# An antibody Fv against an archaeal MIP18 family-like protein

The starting design is an antibody Fv that sits across several loops and an adjoining helical surface of an archaeal MIP18 family-like domain-containing protein. All structures and binding effects described here come from computation, not experiment.

Target sequence, possibly one domain of the protein: MMKCGRIINIRFLFFSQTLWRRTVLTELEEKVRKEVGNVVDPETGLTFGQMNMITSVKETEPGVVQIEFVPSSPFCPIAFKLAMDVKNAAAKVEGVKRAIVHCRGHTMEEAINKMVNK

Starting design: VH: QVQLVQSGAEVKKPGASVKVSCKAFGYTFTDYLIHWVRQAPGQGLEWVGWINPEFGNTNYAQKFQGRVTMTRDTSISTAYMELSRLRSDDTAVYYCARLAGSTLGFDIWGQGTMVTVSS VL: DIQMTQSPSSVSASVGDRVTIACRASESIIFFLNWYQQRPGKAPQLLIYAASKLHSGVPSRFSGSGSGTDFTLTINSLQPEDFATYYCQQGYDRPYTFGGGTKLEIK

Modelled complex:
């Protein structure tokens, strides 16, 4: 049985955290990053921020945010739910008109991204 | 062979506390969340909370905040739920259940522990 | 909190009948809906997860359907062992709430 949130690569965790901390963010990007980072993974009970699953938040137009999300396993069977959790968390932030989620590193990422961003 | 085995029935007076144990067999205890669900006599199922046995972090339903404590001992593959300041409406069967991360369903349940609160 | 409403609360049926049980969520849970069977005096058992997928070892006479807020459990050709109480449960967001149950009784 494959697991989504309990396959943690130490190198991946460390690398993701380093990239996150080097980015200079707009005010909206900071609010969104905080909010999506606080989503709780249903398998582990850890936040997406603690698991370093949120790798990028960018405001590409006023109120339009792009969020890059990497599940800890390329075979995670609940990756669509996790992507929806990211989108829903971002959409709750005041000032967000549209949240676009990019799941990366998953075998079904194209289908997930098509479904979550409808 | 995969199973959860719970401690025996308890009879308590109002104001007391109870601690129910849940021992895991046949799988890696730290790989799965343990949820607690209760069922009052003749009633439906009510979610109490969960513990991650690996890290010990927990989440409780708001109704039980301040009265429930979930812990574990990974050396004996055992989860615990303690409920304090018991009331008569805490009378229920208390179940532990394993969350299957791939399904987000409770795929293994303990046999249940009856906790009776009466004066 | 997401409220789960089951109907009917009880059903009388005969062996061989087809039974349908409904479950409605107060807000969308996409397809993260589970069904459990509970026989008298026993712990619940997982039947169906993700609205429609059968748990390992569950007979094919059980099926689930639905998405969003409206879900259905169907039992085709009831067997004597199917007389039990059935619960839906949302696995989408905490607290992970259950429906009130549907008791299936022999007519």
């Amino acid at each position: 049985m494959m697991k989504c949130g309990r396959i943690i690569n130490i190198r991946f965790l460390f690398f993701s955290q380093t990239l996150w901390r080097r980015t200079v963010l707009t005010e909206l990007e900071e609010k969104v990053r905080k909010e999506v980072g606080n989503v709780v993974d249903p398998e582990t009970g850890l936040t997406f921020g603690q698991m370093n699953m949120i790798t990028s938040v960018k405001e590409t137009e006023p109120g339009v945010v792009q969020i890059e999300f990497v599940p800890s396993s390329p075979f995670c069977p609940i990756a669509f739910k996790l992507a929806m959790d990211v989108k829903n968390a971002a959409a709750k932030v005041e000032g967000v008109k549209r949240a676009i989620v990019h799941c990366r590193g998953h075998t079904m990422e194209e289908a997930i991204n098509k479904m979550v961003n409808k | 062979q995969v199973q959860l085995v719970q401690s025996g029935a308890e009879v308590k007076k109002p104001g007391a506390s109870v601690k129910v144990s849940c021992k895991a067999f046949g799988y890696t205890f730290t790989d799965y969340l343990i949820h607690w669900v209760r069922q009052a006599p003749g009633q439906g199922l009510e979610w109490v909370g969960w513990i991650n046995p690996e890290f010990g972090n927990t989440n409780y339903a708001q109704k039980f905040q301040g009265r429930v404590t979930m812990t574990r001992d990974t050396s004996i593959s055992t989860a615990y739920m303690e409920l304090s300041r018991l009331r008569s409406d805490d009378t229920a069967v208390y179940y532990c259940a394993r969350l299957a991360g791939s399904t987000l369903g409770f795929d293994i349940w303990g046999q249940g522990t009856m906790v009776t609160v009466s004066s | 909190d997401i409220q789960m409403t089951q109907s009917p609360s009880s059903v009388s049926a005969s062996v061989g009948d087809r039974v349908t049980i409904a479950c409605r969520a107060s807000e969308s849970i996409i397809f993260f809906l589970n069904w459990y069977q509970q026989r008298p005096g026993k712990a619940p058992q997982l039947l169906i997860y993700a609205a429609s997928k059968l748990h390992s070892g569950v007979p094919s006479r059980f099926s689930g359907s639905g998405s969003g807020t409206d879900f259905t459990l169907t039992i085709n050709s009831l067997q004597p062992e199917d007389f039990a109480t059935y619960y839906c449960q949302q696995g989408y967001d905490r607290p992970y709430t259950f429906g009130g149950g549907t008791k299936l009784e022999i007519k």

HC and LC mark the binder's heavy and light chains, and numbering is sequential along each chain.

The heavy chain mainly covers the loops. HC Leu33, Trp50 and Phe55 lie along target Glu43 to Leu46, while HC Asn52 and Asn57 hydrogen-bond to the backbone of that stretch. From CDR-H3, HC Leu104 reaches target Pro42, Ile78 and Lys81. The light chain takes the helix, with LC Ile30, Phe31, Phe32 and Tyr92 gathered around target Phe80, Lys81 and Met84.

## HC Leu104→Gly

HC Leu104→Gly scores far below the starting design. The leucine bridges target Pro42, Ile78 and Lys81, and glycine has no side chain to span them. The variant cannot be placed reliably, which suggests that this nonpolar bridge helps seat the antibody.

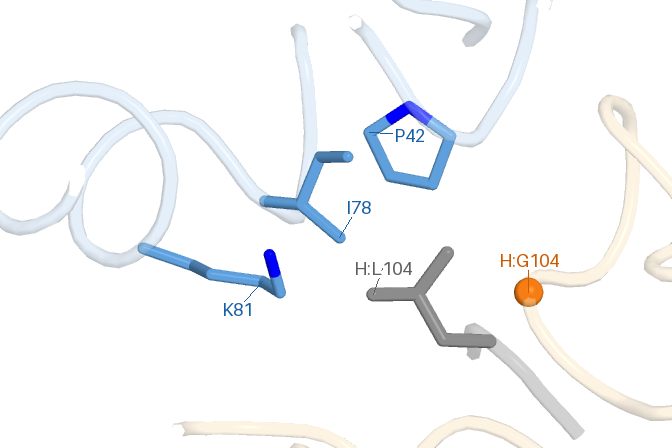
HC Leu104→Gly beside target Pro42, Ile78 and Lys81, with the old side chain gray, the new residue orange and the target's residues blue. Here and below, any dashes link polar atoms that lie close in one sampled model; some don't hold up in repeat predictions, and the text doesn't count them.

## HC Asp31→Glu + HC Asn52→Asp

This pair is predicted to diminish binding greatly. Originally the HC Asp31 backbone hydrogen-bonds to target Lys3, and HC Asn52 to the backbone of target Thr44. Aspartate lacks asparagine's hydrogen-bond donor and brings negative charge toward an acidic loop. That may hurt, but no dependable pose emerges and neither mutation is isolated.

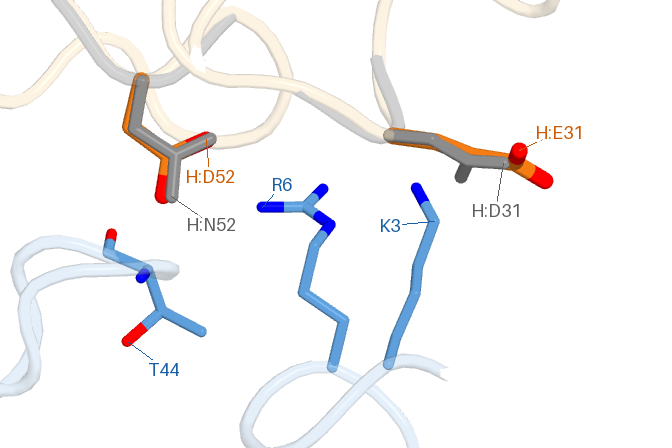
HC Asp31→Glu + HC Asn52→Asp, overlaid on the earlier pose, with target Lys3, Arg6 and Thr44.

## HC Asp31→Glu + HC Leu33→Thr + HC Phe55→Tyr

With these three mutations, the Fv is expected to be a much weaker binder. Threonine offers less nonpolar surface where HC Leu33 meets target Glu43 and Thr44, and tyrosine adds a hydroxyl where HC Phe55 meets target Leu46. The new contacts are uncertain, and the longer acid at HC 31 could also contribute.

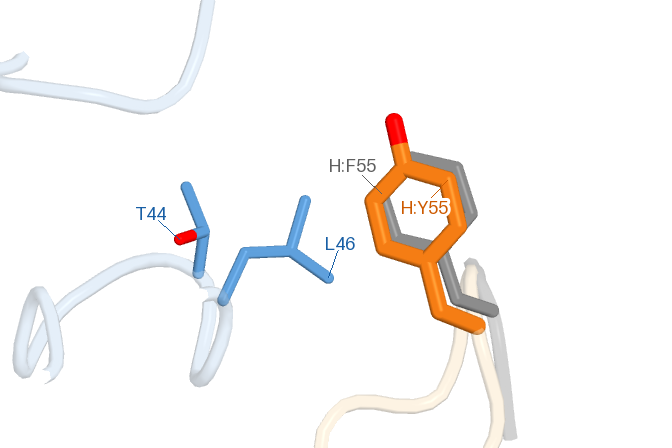
HC Phe55→Tyr with target Thr44 and Leu46.

## HC Thr30→Glu + HC Gly101→Lys + LC Gly91→Trp

This variant scores below the starting design. HC Thr30 has no lasting contact, whereas HC Gly101 grazes target Glu43 and Ile78, and LC Gly91 grazes target Lys81. Large side chains may not fit where the glycines sit, though there is no trustworthy pose to confirm it.

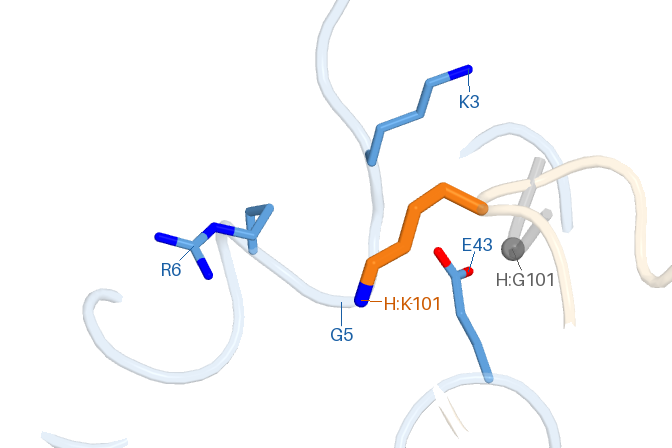
HC Gly101→Lys with target Lys3, Gly5, Arg6 and Glu43.

## HC Phe55→Glu + HC Ser102→Ala + LC Tyr92→Asn

Together these are predicted to diminish binding sharply. Two interface rings disappear: HC Phe55, which covers target Leu46, and LC Tyr92, which lies against target Lys81 and hydrogen-bonds to Asn88. HC Ser102, beside target Met1, loses its hydroxyl. Lost aromatic packing is a plausible cause, but the variant's placement is unresolved.

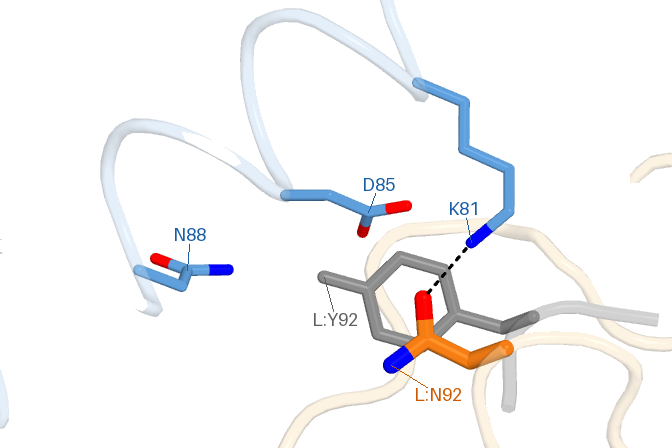
LC Tyr92→Asn with target Lys81, Asp85 and Asn88.

## HC Gly105→Glu

HC Gly105→Glu scores above the starting design, and this variant becomes the working design. Neither residue holds a contact with the target, so the effect is probably indirect, perhaps through the shape of CDR-H3. HC Leu33, Trp50 and Ser102 pick up target Gly45, Val40 and Ile78, respectively. Meanwhile HC Leu104 releases target Ile78 and Lys81, and LC Ile30 releases target Met84.

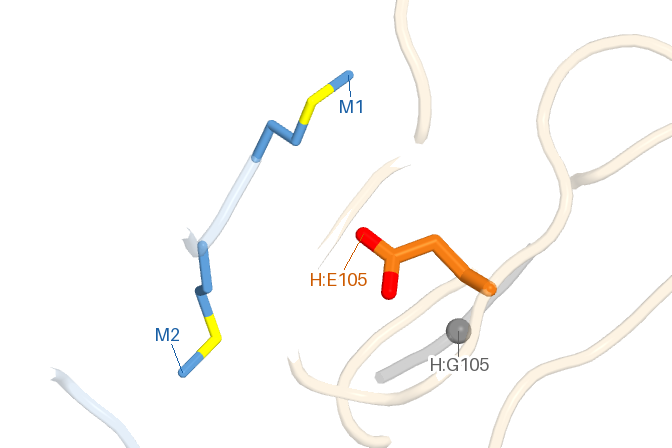
HC Gly105→Glu with target Met1 and Met2.

## HC Tyr32→Trp + HC Thr103→Ser + LC Phe32→Leu

The combination is predicted to boost binding, and all three mutations are kept. The broader ring of HC Trp32 rests on target Lys3, which tyrosine only brushes. HC 103 stays in marginal contact with target Met2. LC Leu32 keeps target Ile78 but gives up Lys81, and LC Ile30 comes off target Phe80. The tryptophan offers a tempting explanation, but its share cannot be separated.

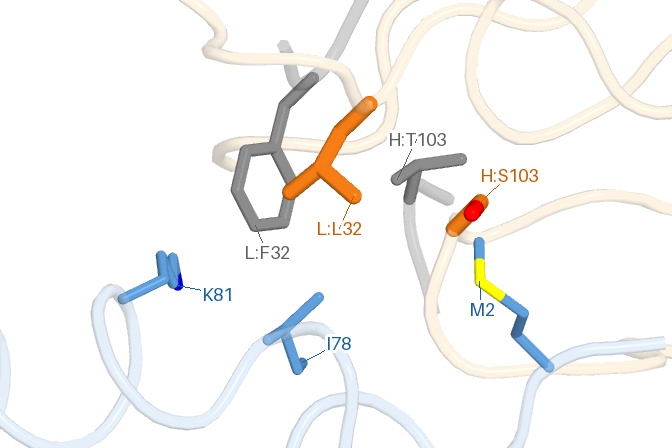
LC Phe32→Leu + HC Thr103→Ser with target Met2, Ile78 and Lys81.

## LC Ile30→Pro + LC Lys53→Arg

This variant is expected to be a weaker binder than the working design. Faint contacts vanish between LC 30 and target Lys81, and between LC 53 and target Met2. HC Ser102 gains a hydrogen bond to target Glu43, but HC Trp32 leaves target Lys3 and LC Phe31 leaves target Ile78. Proline's constrained backbone may distort CDR-L1.

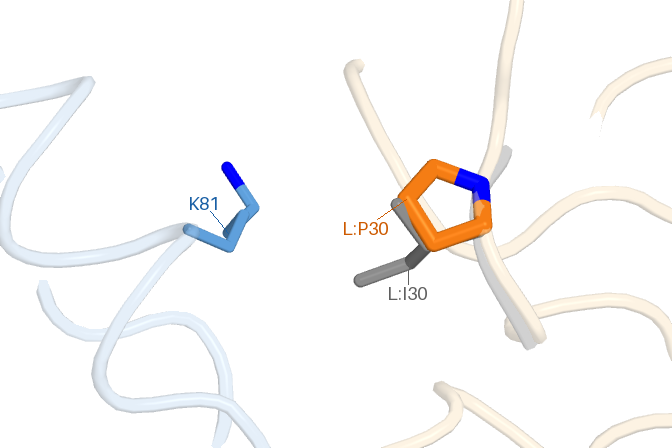
LC Ile30→Pro with target Lys81.

## HC Ala100→Glu

HC Ala100→Glu scores far below the working design. Alanine's backbone hydrogen bond to target Lys3 gives way to packing and a salt bridge with the same lysine. That looks attractive locally, but the pose shifts: HC Leu99 loses target Glu43, and HC Ser102 and LC Phe31 lose target Ile78. Renewed packing by HC Leu104 and LC Ile30 apparently does not compensate.

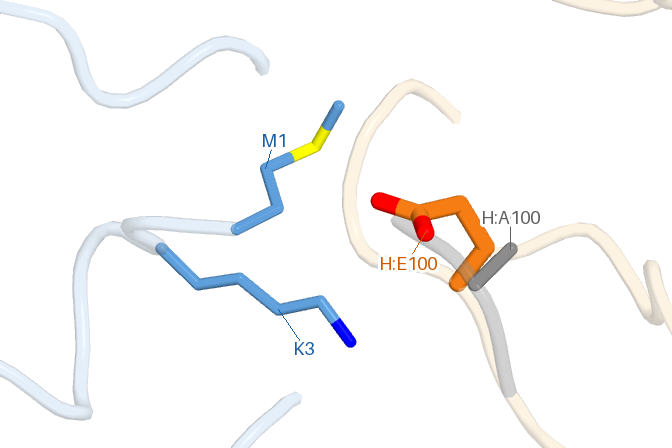
HC Ala100→Glu with target Met1 and Lys3, the old binder overlaid on the new pose.

## LC Ile30→Met + LC Arg94→Leu

With this pair the Fv is expected to be a stronger binder, and both mutations are carried forward. Where isoleucine only skims target Lys81, the longer, flexible LC Met30 settles against Phe80, Lys81, Met84 and Met115, a largely nonpolar helical patch. The pose shifts, bringing HC Leu104 onto target Ile78 and LC Leu32 onto target Lys81, at the expense of contacts from HC Leu99, HC Ser102 and LC Phe31. LC 94 has no persistent contact either way, although removing its charge could still matter.

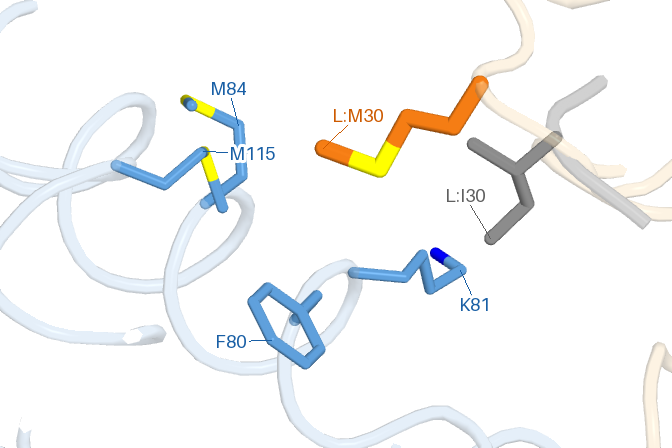
LC Ile30→Met with target Phe80, Lys81, Met84 and Met115.

## LC Tyr96→Trp

LC Tyr96→Trp is predicted to diminish binding. Tryptophan turns a glancing contact with target Pro42 into real packing, and HC Leu104 gains target Glu43. These added contacts do not explain the result.

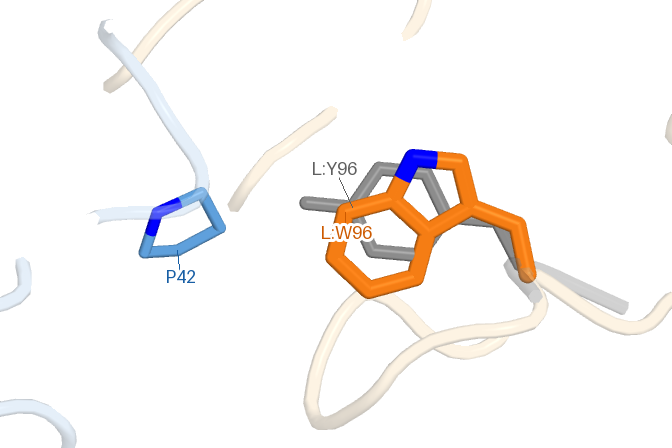
LC Tyr96→Trp with target Pro42.

## HC Leu33→Asn + HC Gly101→Val + HC Leu104→Gly

This triple scores far below the working design. The antibody sits differently, with HC 33 trading target Glu43 and Thr44 for a slight touch on Pro77, and HC 104 losing target Pro42 and Ile78. HC Val101 meets target Phe75 in place of glycine's scattered light contacts. Removing both leucines probably undermines the earlier pose.

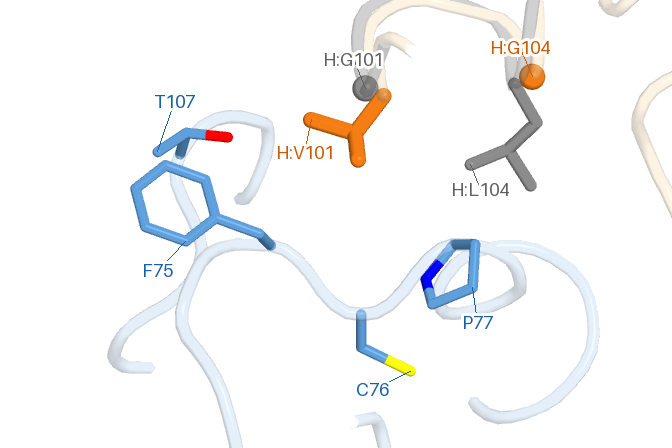
HC Gly101→Val + HC Leu104→Gly with target Phe75, Cys76, Pro77 and Thr107, the old binder overlaid on the new pose.

## HC Ser102→Ile

HC Ser102→Ile is expected to make a much weaker binder. Serine lies lightly against target Met2, Pro77 and Ile78, whereas isoleucine presses on Met2 and Pro77. Across the interface, LC Met30 loses target Met115. The branched bulk may disturb how the Fv sits, though these modest changes hardly account for so large a drop.

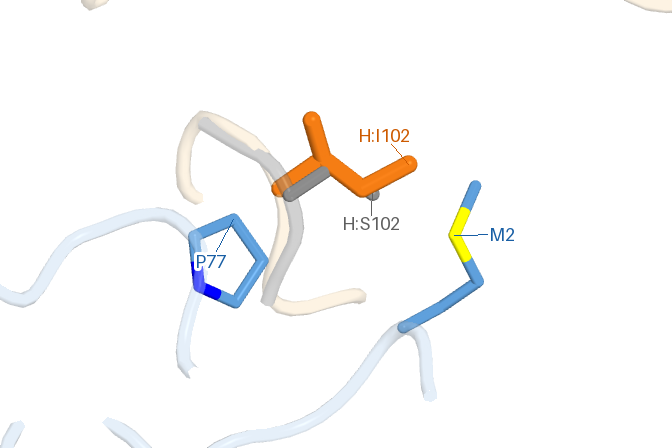
HC Ser102→Ile with target Met2 and Pro77.

## HC Phe55→Pro + HC Ala100→Asp

The pair scores below the working design. HC Phe55 covers target Ile7 and Leu46, while proline scarcely reaches Leu46. HC Asp100 finds no partner where alanine brushes target Glu43. HC Trp32 also loses target Lys3, and these losses seem to outweigh new packing by HC Leu33 and Trp50.

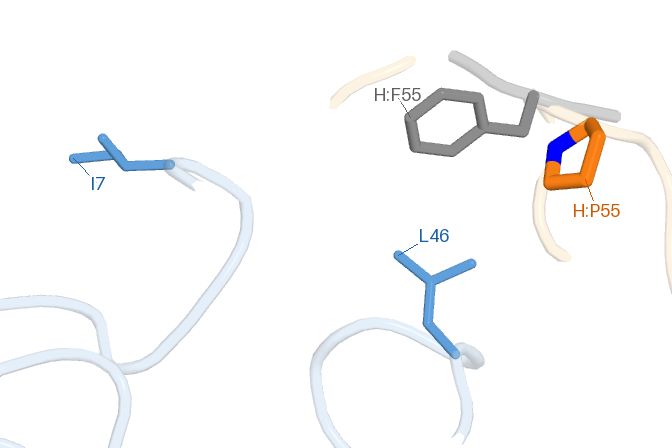
HC Phe55→Pro with target Ile7 and Leu46.

## HC Leu33→Lys + HC Ala100→Phe

These mutations are predicted to diminish binding severely. HC Leu33 rests on target Glu43 and Thr44, and HC Ala100 just reaches Glu43. Lysine might seem a natural partner for that glutamate, but no credible pose results. Lost leucine packing or crowding by phenylalanine could be responsible.

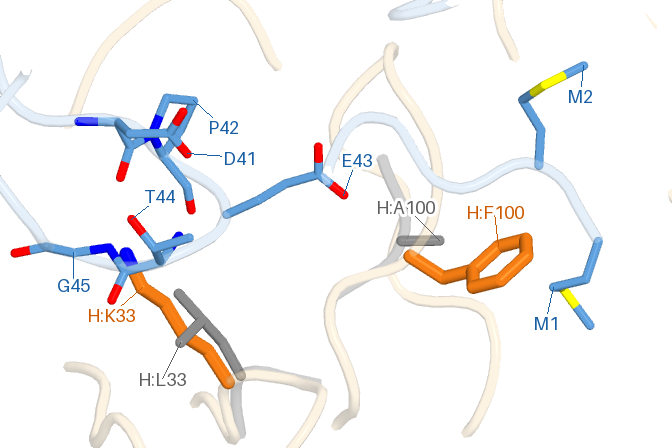
HC Leu33→Lys + HC Ala100→Phe, overlaid on the earlier pose, with target Met1, Met2 and Asp41 to Gly45.

## The final design and what the target wants

The best design carries HC Tyr32→Trp + HC Thr103→Ser + HC Gly105→Glu + LC Ile30→Met + LC Phe32→Leu + LC Arg94→Leu. It scores far above the start, and its interface is predicted with confidence.

Final design: VH: QVQLVQSGAEVKKPGASVKVSCKAFGYTFTDWLIHWVRQAPGQGLEWVGWINPEFGNTNYAQKFQGRVTMTRDTSISTAYMELSRLRSDDTAVYYCARLAGSSLEFDIWGQGTMVTVSS VL: DIQMTQSPSSVSASVGDRVTIACRASESIMFLLNWYQQRPGKAPQLLIYAASKLHSGVPSRFSGSGSGTDFTLTINSLQPEDFATYYCQQGYDLPYTFGGGTKLEIK

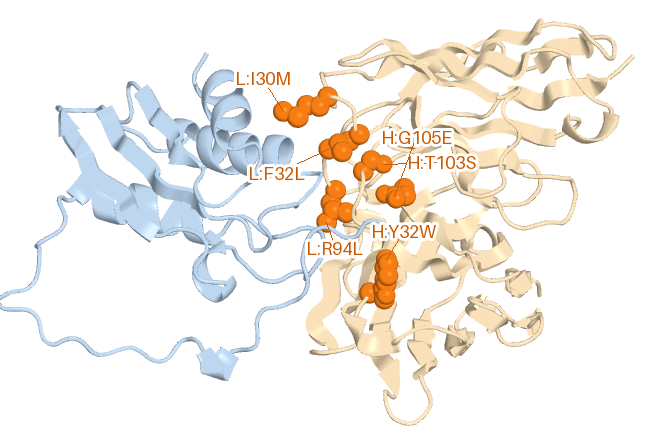
The final complex, with the target pale blue, the binder pale orange and side chains that differ from the start as orange spheres.

On the target's loops, the predictions favor nonpolar packing alongside neutral hydrogen bonds. HC Leu33 covers target Glu43 and Thr44, HC Trp50 covers Gly45, HC Phe55 covers Ile7 and Leu46, and HC Leu104 bridges Pro42 and Ile78, while HC Asn52 and Asn57 engage the backbone. The target's basic N-terminus suits an acid and a broad ring: HC Asp31 pairs with Arg6, and HC Trp32 lies on Met1 and Lys3.

On the helical side, the favored design has a long, flexible hydrophobe at LC 30 and surrounds target Lys81 with LC Leu32, LC Tyr92 and a salt bridge from LC Asp93. Glutamate at HC 105 is the only individually isolated gain, despite making no stable contact.

The predictions argue for keeping HC 100 to 102 small and against stripping HC Leu104 or enlarging LC Tyr96. Combined mutations also suggest avoiding polar replacements for HC Leu33, replacement of HC Phe55, and proline at LC 30. An added contact or salt bridge does not by itself improve predicted binding, so each needs weighing against what moves elsewhere.